The target was a bacterial DUF2620 domain-containing protein.

Target sequence: MKKIVIGGQIDKNEVKDLVEKFSEGQFEIDIKSDLDAAMAVKSGQADYYVGACNTGGGGALAMALALLGRENCVTVSMPGNVMPEAEIRENVQSGKTAFGFTAQHKETVIPIIMDELKKTII

Starting antibody Fv, numbered sequentially along each chain: VH: QVQLQQSDAELVKPGASVKISCKASGYTFINREFHWVKQKPEQGLEWIGYINPKFDNTKYNEKFKGKATLTADKSSSTAYMQLNSLTSEDSAVYFCKMTRGEYWGQGTTLTVSS VL: DIVMTQSQKFMSTSLGNRVSVTCKASQNINELLAWFQQKPGQSPKTLIYSASRRASGVPDRFTGSGSGTDFTLTINNVQSEDLAEYFCQQYYTVPLTFGGGTKLEIK

The predicted pose of the binder on its target:
């Protein structure tokens, strides 16, 4: 199975639970530190990174940006600003592997990310 | 329009090697898995393995380790499969398939004949 | 390795009918099952992924169902262009494995 690692600064268990719910049994899901999560994706031990913080992608994606590169990462929400659904879908479709967001928006963005990821693995 | 174009049919002698190519066009060659599949009329479809060029990740069917080597060239958007030490059992049609977008190459027929 | 079994090697039907192609996995694969169509002389085409989700551009008359070990592809209102061989494939674990195929003949 493809693997999603949960990183980020906050709400790791809540993010994991949402990712599990919307994965519908199609992904293995594990919680790791930001460093271990980014290393797992870089080495191919994991396929995708999902993480939350209070400010969006910056705190959630610091190690992913350093190890995977800016072109592989996307911030899909910040306080007061959620990326439009079509744009979230386009970023998954383009091949992004690391997704950061504000924890308040986890119920909004995770379903969209997961719907597109399920299409990506086939 | 996304297309996977495979190299032409090959006729080769036993013991030789061949390198089959799969070029992606109309699409960025980034963060997709390129799978290789063998089809013989009476044995159906067999999965050989995949490569993801992003971080050079590969996985192989154990049956094909040593037989097949998967590589990719990002600059030309081309995935390759090399088949070594060919025998008549390697005669088949070989397909490449890219994940997401449901794209298959047209197939490459390999005939190994003395 | 996970063995995928399509017990019906050949099926025959008439235009407009409904047919069901079955596929059984040797162990639980959740919903990580795809269906492929291969017309004579062509490369395979993905019809269904995640057991029940249609790939882009696939007509609504193709539906997939099942989970765990027992899966079904249903073709409603069979059309002449549905003359093909149908394969299931699991992508739960490596090596990825295919069913033996079911050839659909249209009278």
């Amino acid at each position: 199975m493809k693997k999603i690692v949960i990183g980020g600064q906050i709400d790791k268990n809540e993010v994991k639970d949402l990712v599990e719910k919307f994965s519908e049994g199609q992904f293995e899901i594990d919680i790791k530190s930001d460093l271990d999560a980014a290393m797992a994706v870089k080495s191919g031990q994991a396929d995708y990174y999902v993480g939350a913080c209070n400010t969006g992608g910056g705190g959630a994606l610091a190690m992913a940006l350093a190890l995977l590169g800016r072109e592989n990462c996307v911030t899909v929400s910040m306080p007061g600003n959620v990326m439009p659904e079509a744009e979230i879908r386009e970023n998954v479709q383009s091949g992004k592997t690391a997704f950061g967001f504000t924890a308040q928006h986890k119920e909004t963005v995770i379903p969209i990310i997961m719907d597109e990821l399920k299409k990506t693995i086939i | 329009q996304v297309q996977l174009q495979q190299s032409d049919a090959e006729l080769v002698k036993p013991g030789a090697s061949v390198k089959i190519s799969c070029k992606a066009s109309g699409y960025t060659f980034i963060n997709r898995e390129f799978h290789w599949v063998k089809q013989k009329p009476e044995q159906g479809l067999e999965w050989i393995g995949y490569i993801n060029p992003k971080f050079d990740n590969t996985k192989y069917n154990e049956k094909f380790k040593g037989k097949a080597t998967l590589t990719a060239d990002k600059s030309s958007s081309t995935a390759y499969m090399q088949l070594n030490s060919l025998t008549s059992e390697d005669s088949a049609v070989y397909f490449c398939k890219m994940t997401r977008g449901e794209y298959w190459g047209q197939g490459t027929t390999l005939t190994v004949s003395s | 390795d996970i063995v995928m079994t399509q017990s019906q090697k050949f099926m025959s039907t008439s235009l407009g009918n409904r047919v069901s192609v079955t596929c059984k996995a040797s162990q639980n694969i959740n919903e990580l099952l795809a269906w492929f169509q291969q017309k004579p002389g062509q490369s395979p085409k993905t019809l269904i992924y995640s057991a029940s989700r249609r790939a882009s551009g696939v007509p609504d008359r193709f539906t997939g169902s099942g989970s765990g070990t027992d899966f079904t592809l249903t073709i409603n209102n069979v059309q002449s262009e549905d003359l093909a061989e149908y394969f299931c494939q699991q992508y739960y674990t490596v090596p990825l494995t295919f069913g033996g195929g079911t050839k659909l003949e249209i009278k």

All structures and binding outcomes here were computed predictions, and none was measured in an experiment.

## Variant 1: VH N52K

VH Asn52, in CDR-H2, had no steady contact with the target. What N52K produced was tighter predicted binding, and it became the running best. The lysine formed a salt bridge with target Asp47. This probably outweighed its closeness to the positive target Lys2 and the loss of a hydrogen bond from VH Asn31 to the target Gly95 backbone.

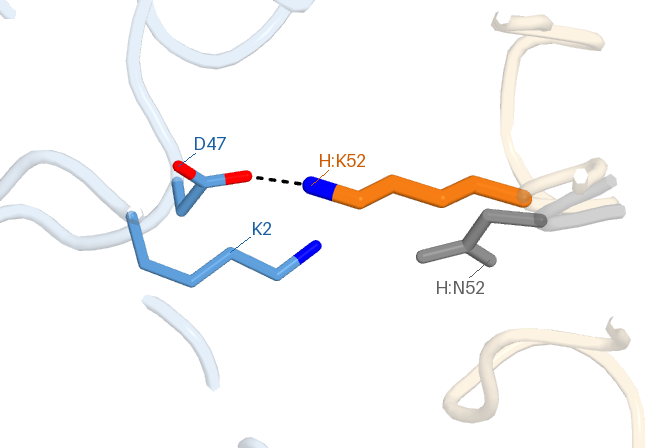
VH N52K with target Lys2 and Asp47, showing the old side chain in gray, the new in orange and target residues in blue. Throughout, dashed lines are the polar contacts of just the one model drawn; only those that persist from model to model count as bonds in the text.

## Variant 2: VL Y91M and Y92F

In CDR-L3, VL Tyr91 lay against target Ile121 and Ile122, while VL Tyr92 rested on target Met1 and shared a backbone hydrogen bond with it. The pair was predicted to be roughly neutral and was not kept. Phe92 preserved the Met1 contacts, but Met91 only grazed Met1 and Ile121. VL Leu32 gained contact with target Ile121, perhaps offsetting some lost packing.

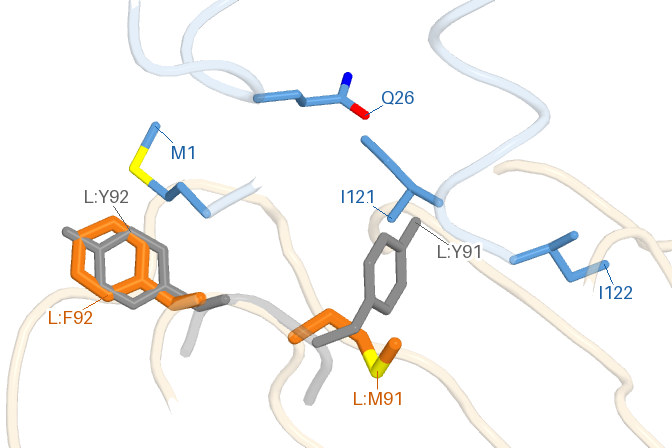
VL Y91M and Y92F with target Met1, Gln26, Ile121 and Ile122.

## Variant 3: VL S50Y

VL Ser50, in CDR-L2, hydrogen-bonded to Gln26 in a target loop. Against the running best, the predicted outcome for S50Y was a loss. Tyrosine leaned on Gln26 without the hydrogen bond. Nearby, VL Tyr49 lost contact with target Lys119, and VL Arg53 lost its salt bridge to target Asp115, suggesting that the ring disturbed its neighbours.

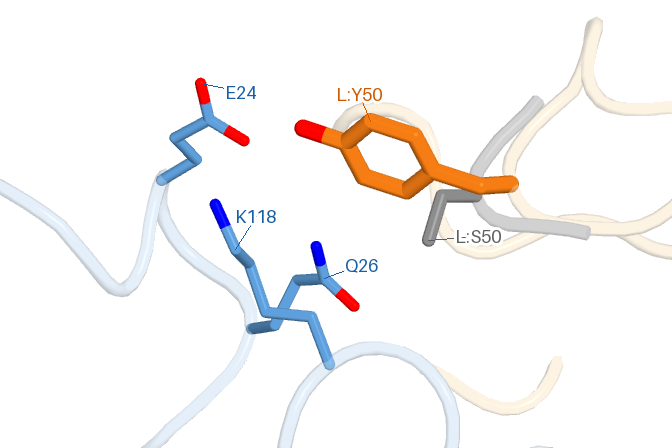
VL S50Y with target Glu24, Gln26 and Lys118.

## Variant 4: VL S50N

The same serine, still bonded to target Gln26, was replaced by asparagine. What this produced was weaker predicted binding, so serine stayed. Asn50 kept a hydrogen bond to Gln26 and added packing, while VH Asn31 gained a bond to target Asn72. These contacts did not explain the loss.

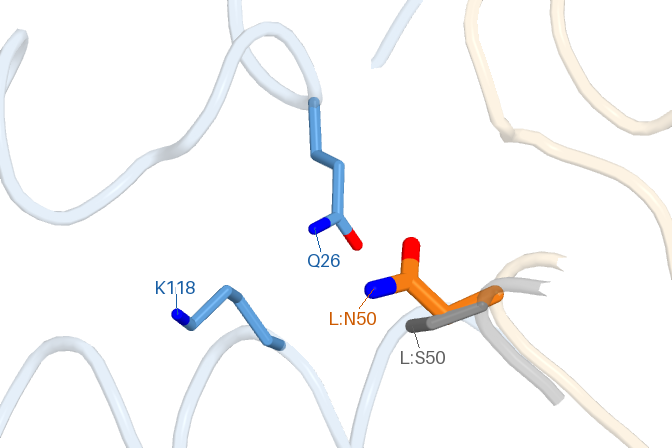
VL S50N with target Gln26 and Lys118.

## Variant 5: VH K54S and VL Y92W

VH Lys54, in CDR-H2, only brushed target Glu71 and Asn72 in the running best, and VL Tyr92 held target Met1. In the model, this was probably a neutral change, and it was dropped. Ser54 stayed marginal, while Trp92 retained both the packing and the backbone bond to Met1. Little had been traded at either position, which may explain the tie.

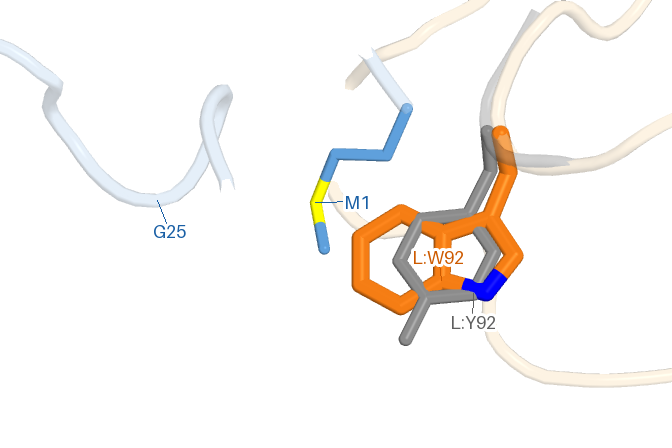
VL Y92W with target Met1 and Gly25.

## Variant 6: VL L32Q and S50Q

VL Leu32, in CDR-L1, touched target Met1 and Gln26, the hydrogen-bond partner of VL Ser50. The predicted outcome, compared with the running best, was a loss. Both glutamines lay against Gln26, but Gln32 no longer reached Met1, and Gln50 bonded to target Glu24 instead of Gln26. Losing the hydrophobic contact or shifting the bond could each have been responsible.

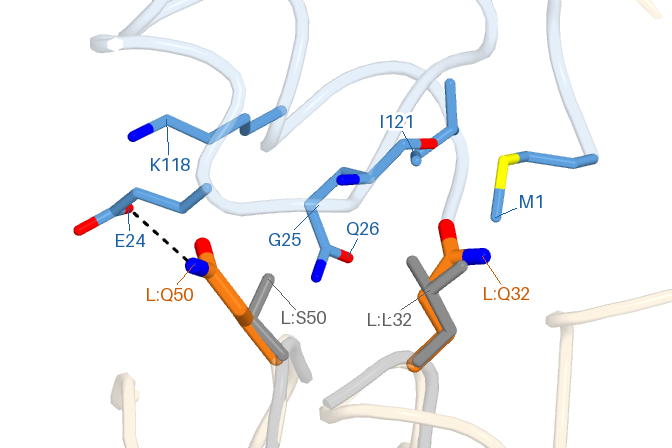
VL L32Q and S50Q with target Met1, Glu24, Gln26 and Lys118.

## Variant 7: VH R100G

VH Arg100, in CDR-H3, formed a salt bridge with target Glu116, bonded to its backbone, and lay against target Gln93, Lys119 and Thr120. Its own backbone bonded to those of target Thr120 and Ile122. What R100G produced was tighter predicted binding, and it joined N52K in the running best.

Glycine kept only the backbone bonds. Elsewhere, VH Asn31 gained hydrogen bonds to target Asn72 and the Gly95 backbone, plus contact with Thr97. Removing a long side chain may have let the VH loops settle better, repaying the lost salt bridge.

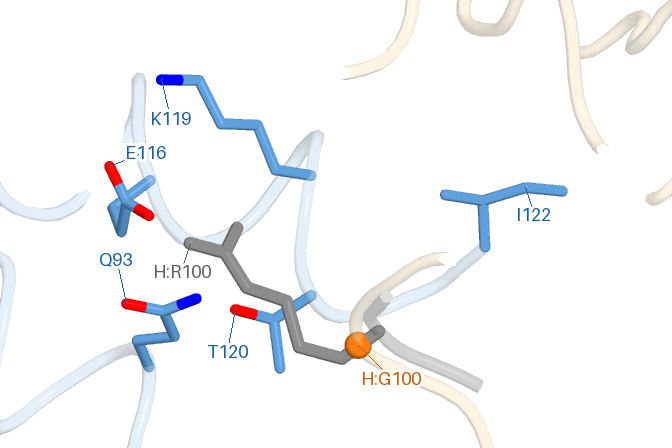
VH R100G with target Gln93, Glu116, Lys119, Thr120 and Ile122.

## Variant 8: VH G100M

VH Gly100 held target Thr120 and Ile122 through its backbone alone. G100M was computed to be a probably worse binder, and glycine was retained. Methionine touched target Gly95 and Thr120, but the backbone bonds disappeared. VH Asn31 also lost target Gly95 and Thr97, and VH Thr99 lost target Ile121. As with arginine, a long side chain here seemed to hinder the neighbouring contacts.

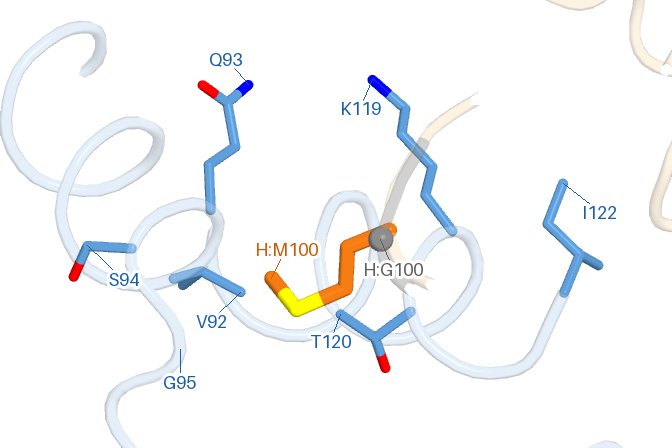
VH G100M with target Gln93, Gly95, Thr120 and Ile122.

## Variant 9: VH N31R and T99D

VH Asn31, in CDR-H1, contacted target Asn72, Gly95 and Thr97, while VH Thr99, in CDR-H3, sat against target Ile121 and Ile122. Relative to the running best, the predicted outcome was a loss. Arg31 bonded to target Ser94 and the Glu71 backbone, but Asp99 hardly reached the target, and VH Gly100 lost its bond to Ile122. A carboxylate beside the isoleucines was a plausible cause, although neither replacement was tried alone.

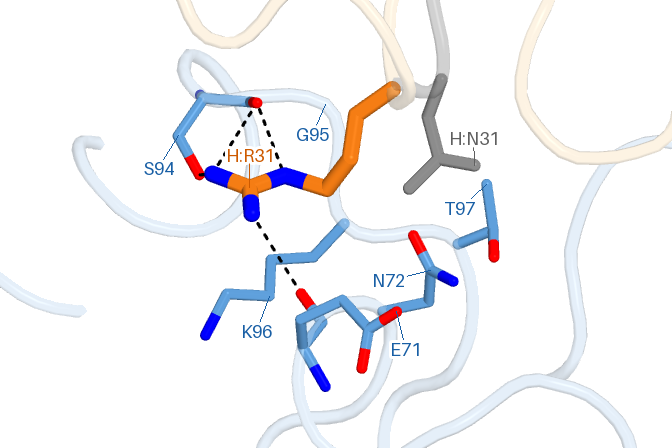
VH N31R with target Glu71, Asn72, Ser94, Gly95, Lys96 and Thr97.

## Variant 10: VL Y49L and Y92V

The framework residue VL Tyr49 rested on target Lys119 and Ile122, and VL Tyr92 on target Met1. What the pair produced was essentially unaltered predicted binding, and it was not adopted. Leu49 kept the same partners, while Val92 lost the packing but kept the backbone bond to Met1. Neither aromatic ring appeared essential.

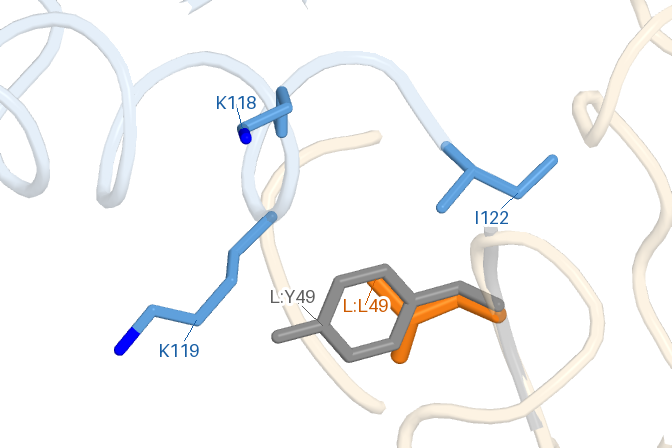
VL Y49L with target Lys118, Lys119 and Ile122.

## Variant 11: VH Y27R and VL Y92M

VH Tyr27, in CDR-H1, made no lasting target contact, whereas VL Tyr92 touched target Met1. The prediction read as a neutral change, leaving the running best in place. Arg27 also stayed clear of the target, and Met92 kept only the backbone bond. That bond had survived every replacement at VL 92, which probably explained the position's tolerance.

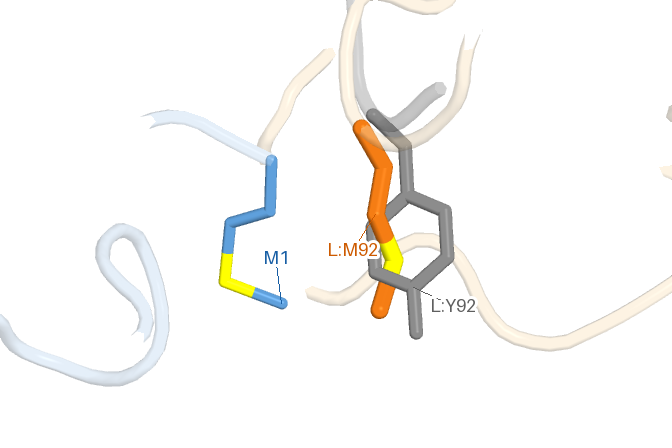
VL Y92M with target Met1.

## Variant 12: VL E31Q and S50E

VL Glu31, in CDR-L1, skimmed target Gln26, to which VL Ser50 was bonded. Against the running best, the predicted outcome was a wash, and neither replacement was kept. Gln31 bonded to the target Glu24 backbone. Glu50 kept the Gln26 bond and touched target Lys118, but sat near the like charge of Glu24. Gains and repulsion may have cancelled, or E31Q may have masked a cost at VL 50.

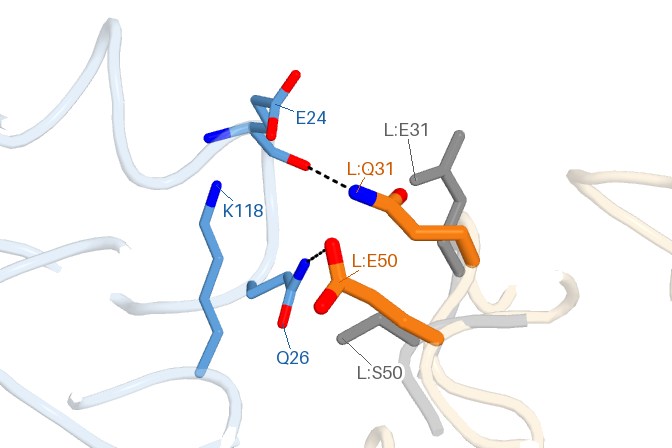
VL E31Q and S50E with target Glu24, Gln26 and Lys118.

## Variant 13: VL A34M and Y91E

VL Ala34, in CDR-L1, touched target Ile122, and VL Tyr91 covered both Ile121 and Ile122. What these replacements produced was far weaker predicted binding, and they were discarded. Met34 still met Ile122, but Glu91 made only glancing contacts, and VH Thr99 lost target Ile121. Met91 had lost similar packing without a penalty in variant 2, so the likelier causes were a charge in this hydrophobic patch, crowding by Met34, or both.

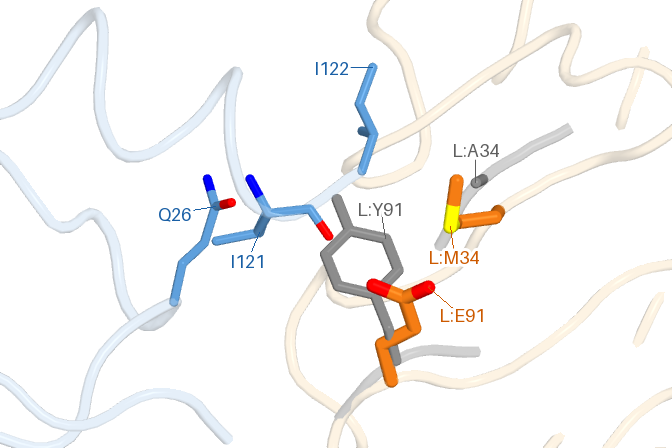
VL A34M and Y91E with target Gln26, Ile121 and Ile122.

## Variant 14: VH R32L and VL A55L

VH Arg32, in CDR-H1, hydrogen-bonded to the target Gln93 backbone, and VL Ala55, in CDR-L2, had no steady target contact. The pair was predicted to be a probably better binder and became the running best. VH Leu32 gave up the bond and settled against target Ser94 and Gly95 at the end of a helix, while VL Leu55 reached target Lys119. Added nonpolar contact probably helped, though the credit could not be divided.

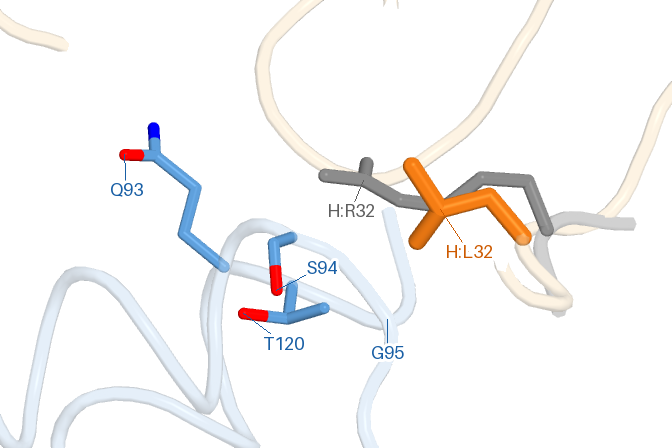
VH R32L with target Gln93, Ser94, Gly95 and Thr120.

## The overall best

Variant 14 was the overall best, carrying VH R32L, N52K and R100G with VL A55L. It was predicted to bind far better than the starting design, with a confidently modelled interface.

Final sequence: VH: QVQLQQSDAELVKPGASVKISCKASGYTFINLEFHWVKQKPEQGLEWIGYIKPKFDNTKYNEKFKGKATLTADKSSSTAYMQLNSLTSEDSAVYFCKMTGGEYWGQGTTLTVSS VL: DIVMTQSQKFMSTSLGNRVSVTCKASQNINELLAWFQQKPGQSPKTLIYSASRRLSGVPDRFTGSGSGTDFTLTINNVQSEDLAEYFCQQYYTVPLTFGGGTKLEIK

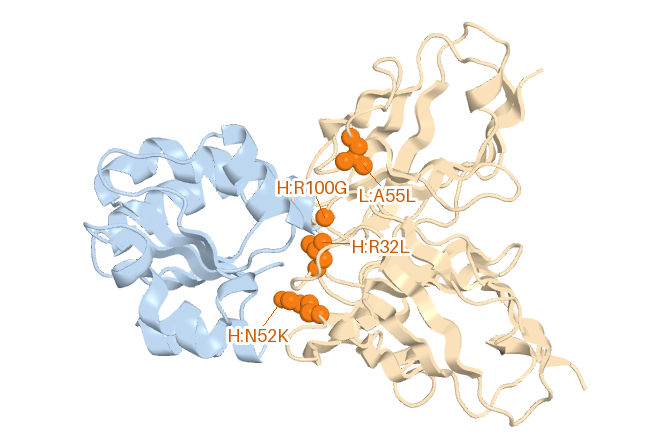
The final complex, with the target pale blue, the binder pale orange and side chains that differ from the start as orange spheres.

## What the predictions favored

At the target's C-terminus, the predictions favored uncharged packing around Ile121 and Ile122, supplied by VH Thr99 and VL Tyr49 and Tyr91. They preferred glycine at VH 100, whose backbone bonded to target Thr120, over arginine or methionine. Variants with an acidic residue at VH 99 or VL 91 fared worse, though each carried another replacement.

Elsewhere, they favored lysine at VH 52 opposite target Asp47 and, as a pair, leucines at VH 32 and VL 55 against target Ser94, Gly95 and Lys119. VH Phe55 against target Lys42 and Leu68, and salt bridges from VH Glu33 to target Lys2 and VL Arg53 to target Glu24 and Asp115, featured in both the starting and final models but were never varied.

Near the target's N-terminus, serine at VL 50 remained the safest partner for Gln26, with tyrosine and asparagine best avoided, and nothing supported replacing VL Leu32 beside target Met1. VL 92 accepted varied aromatic and aliphatic side chains, all of which kept its backbone bond to Met1.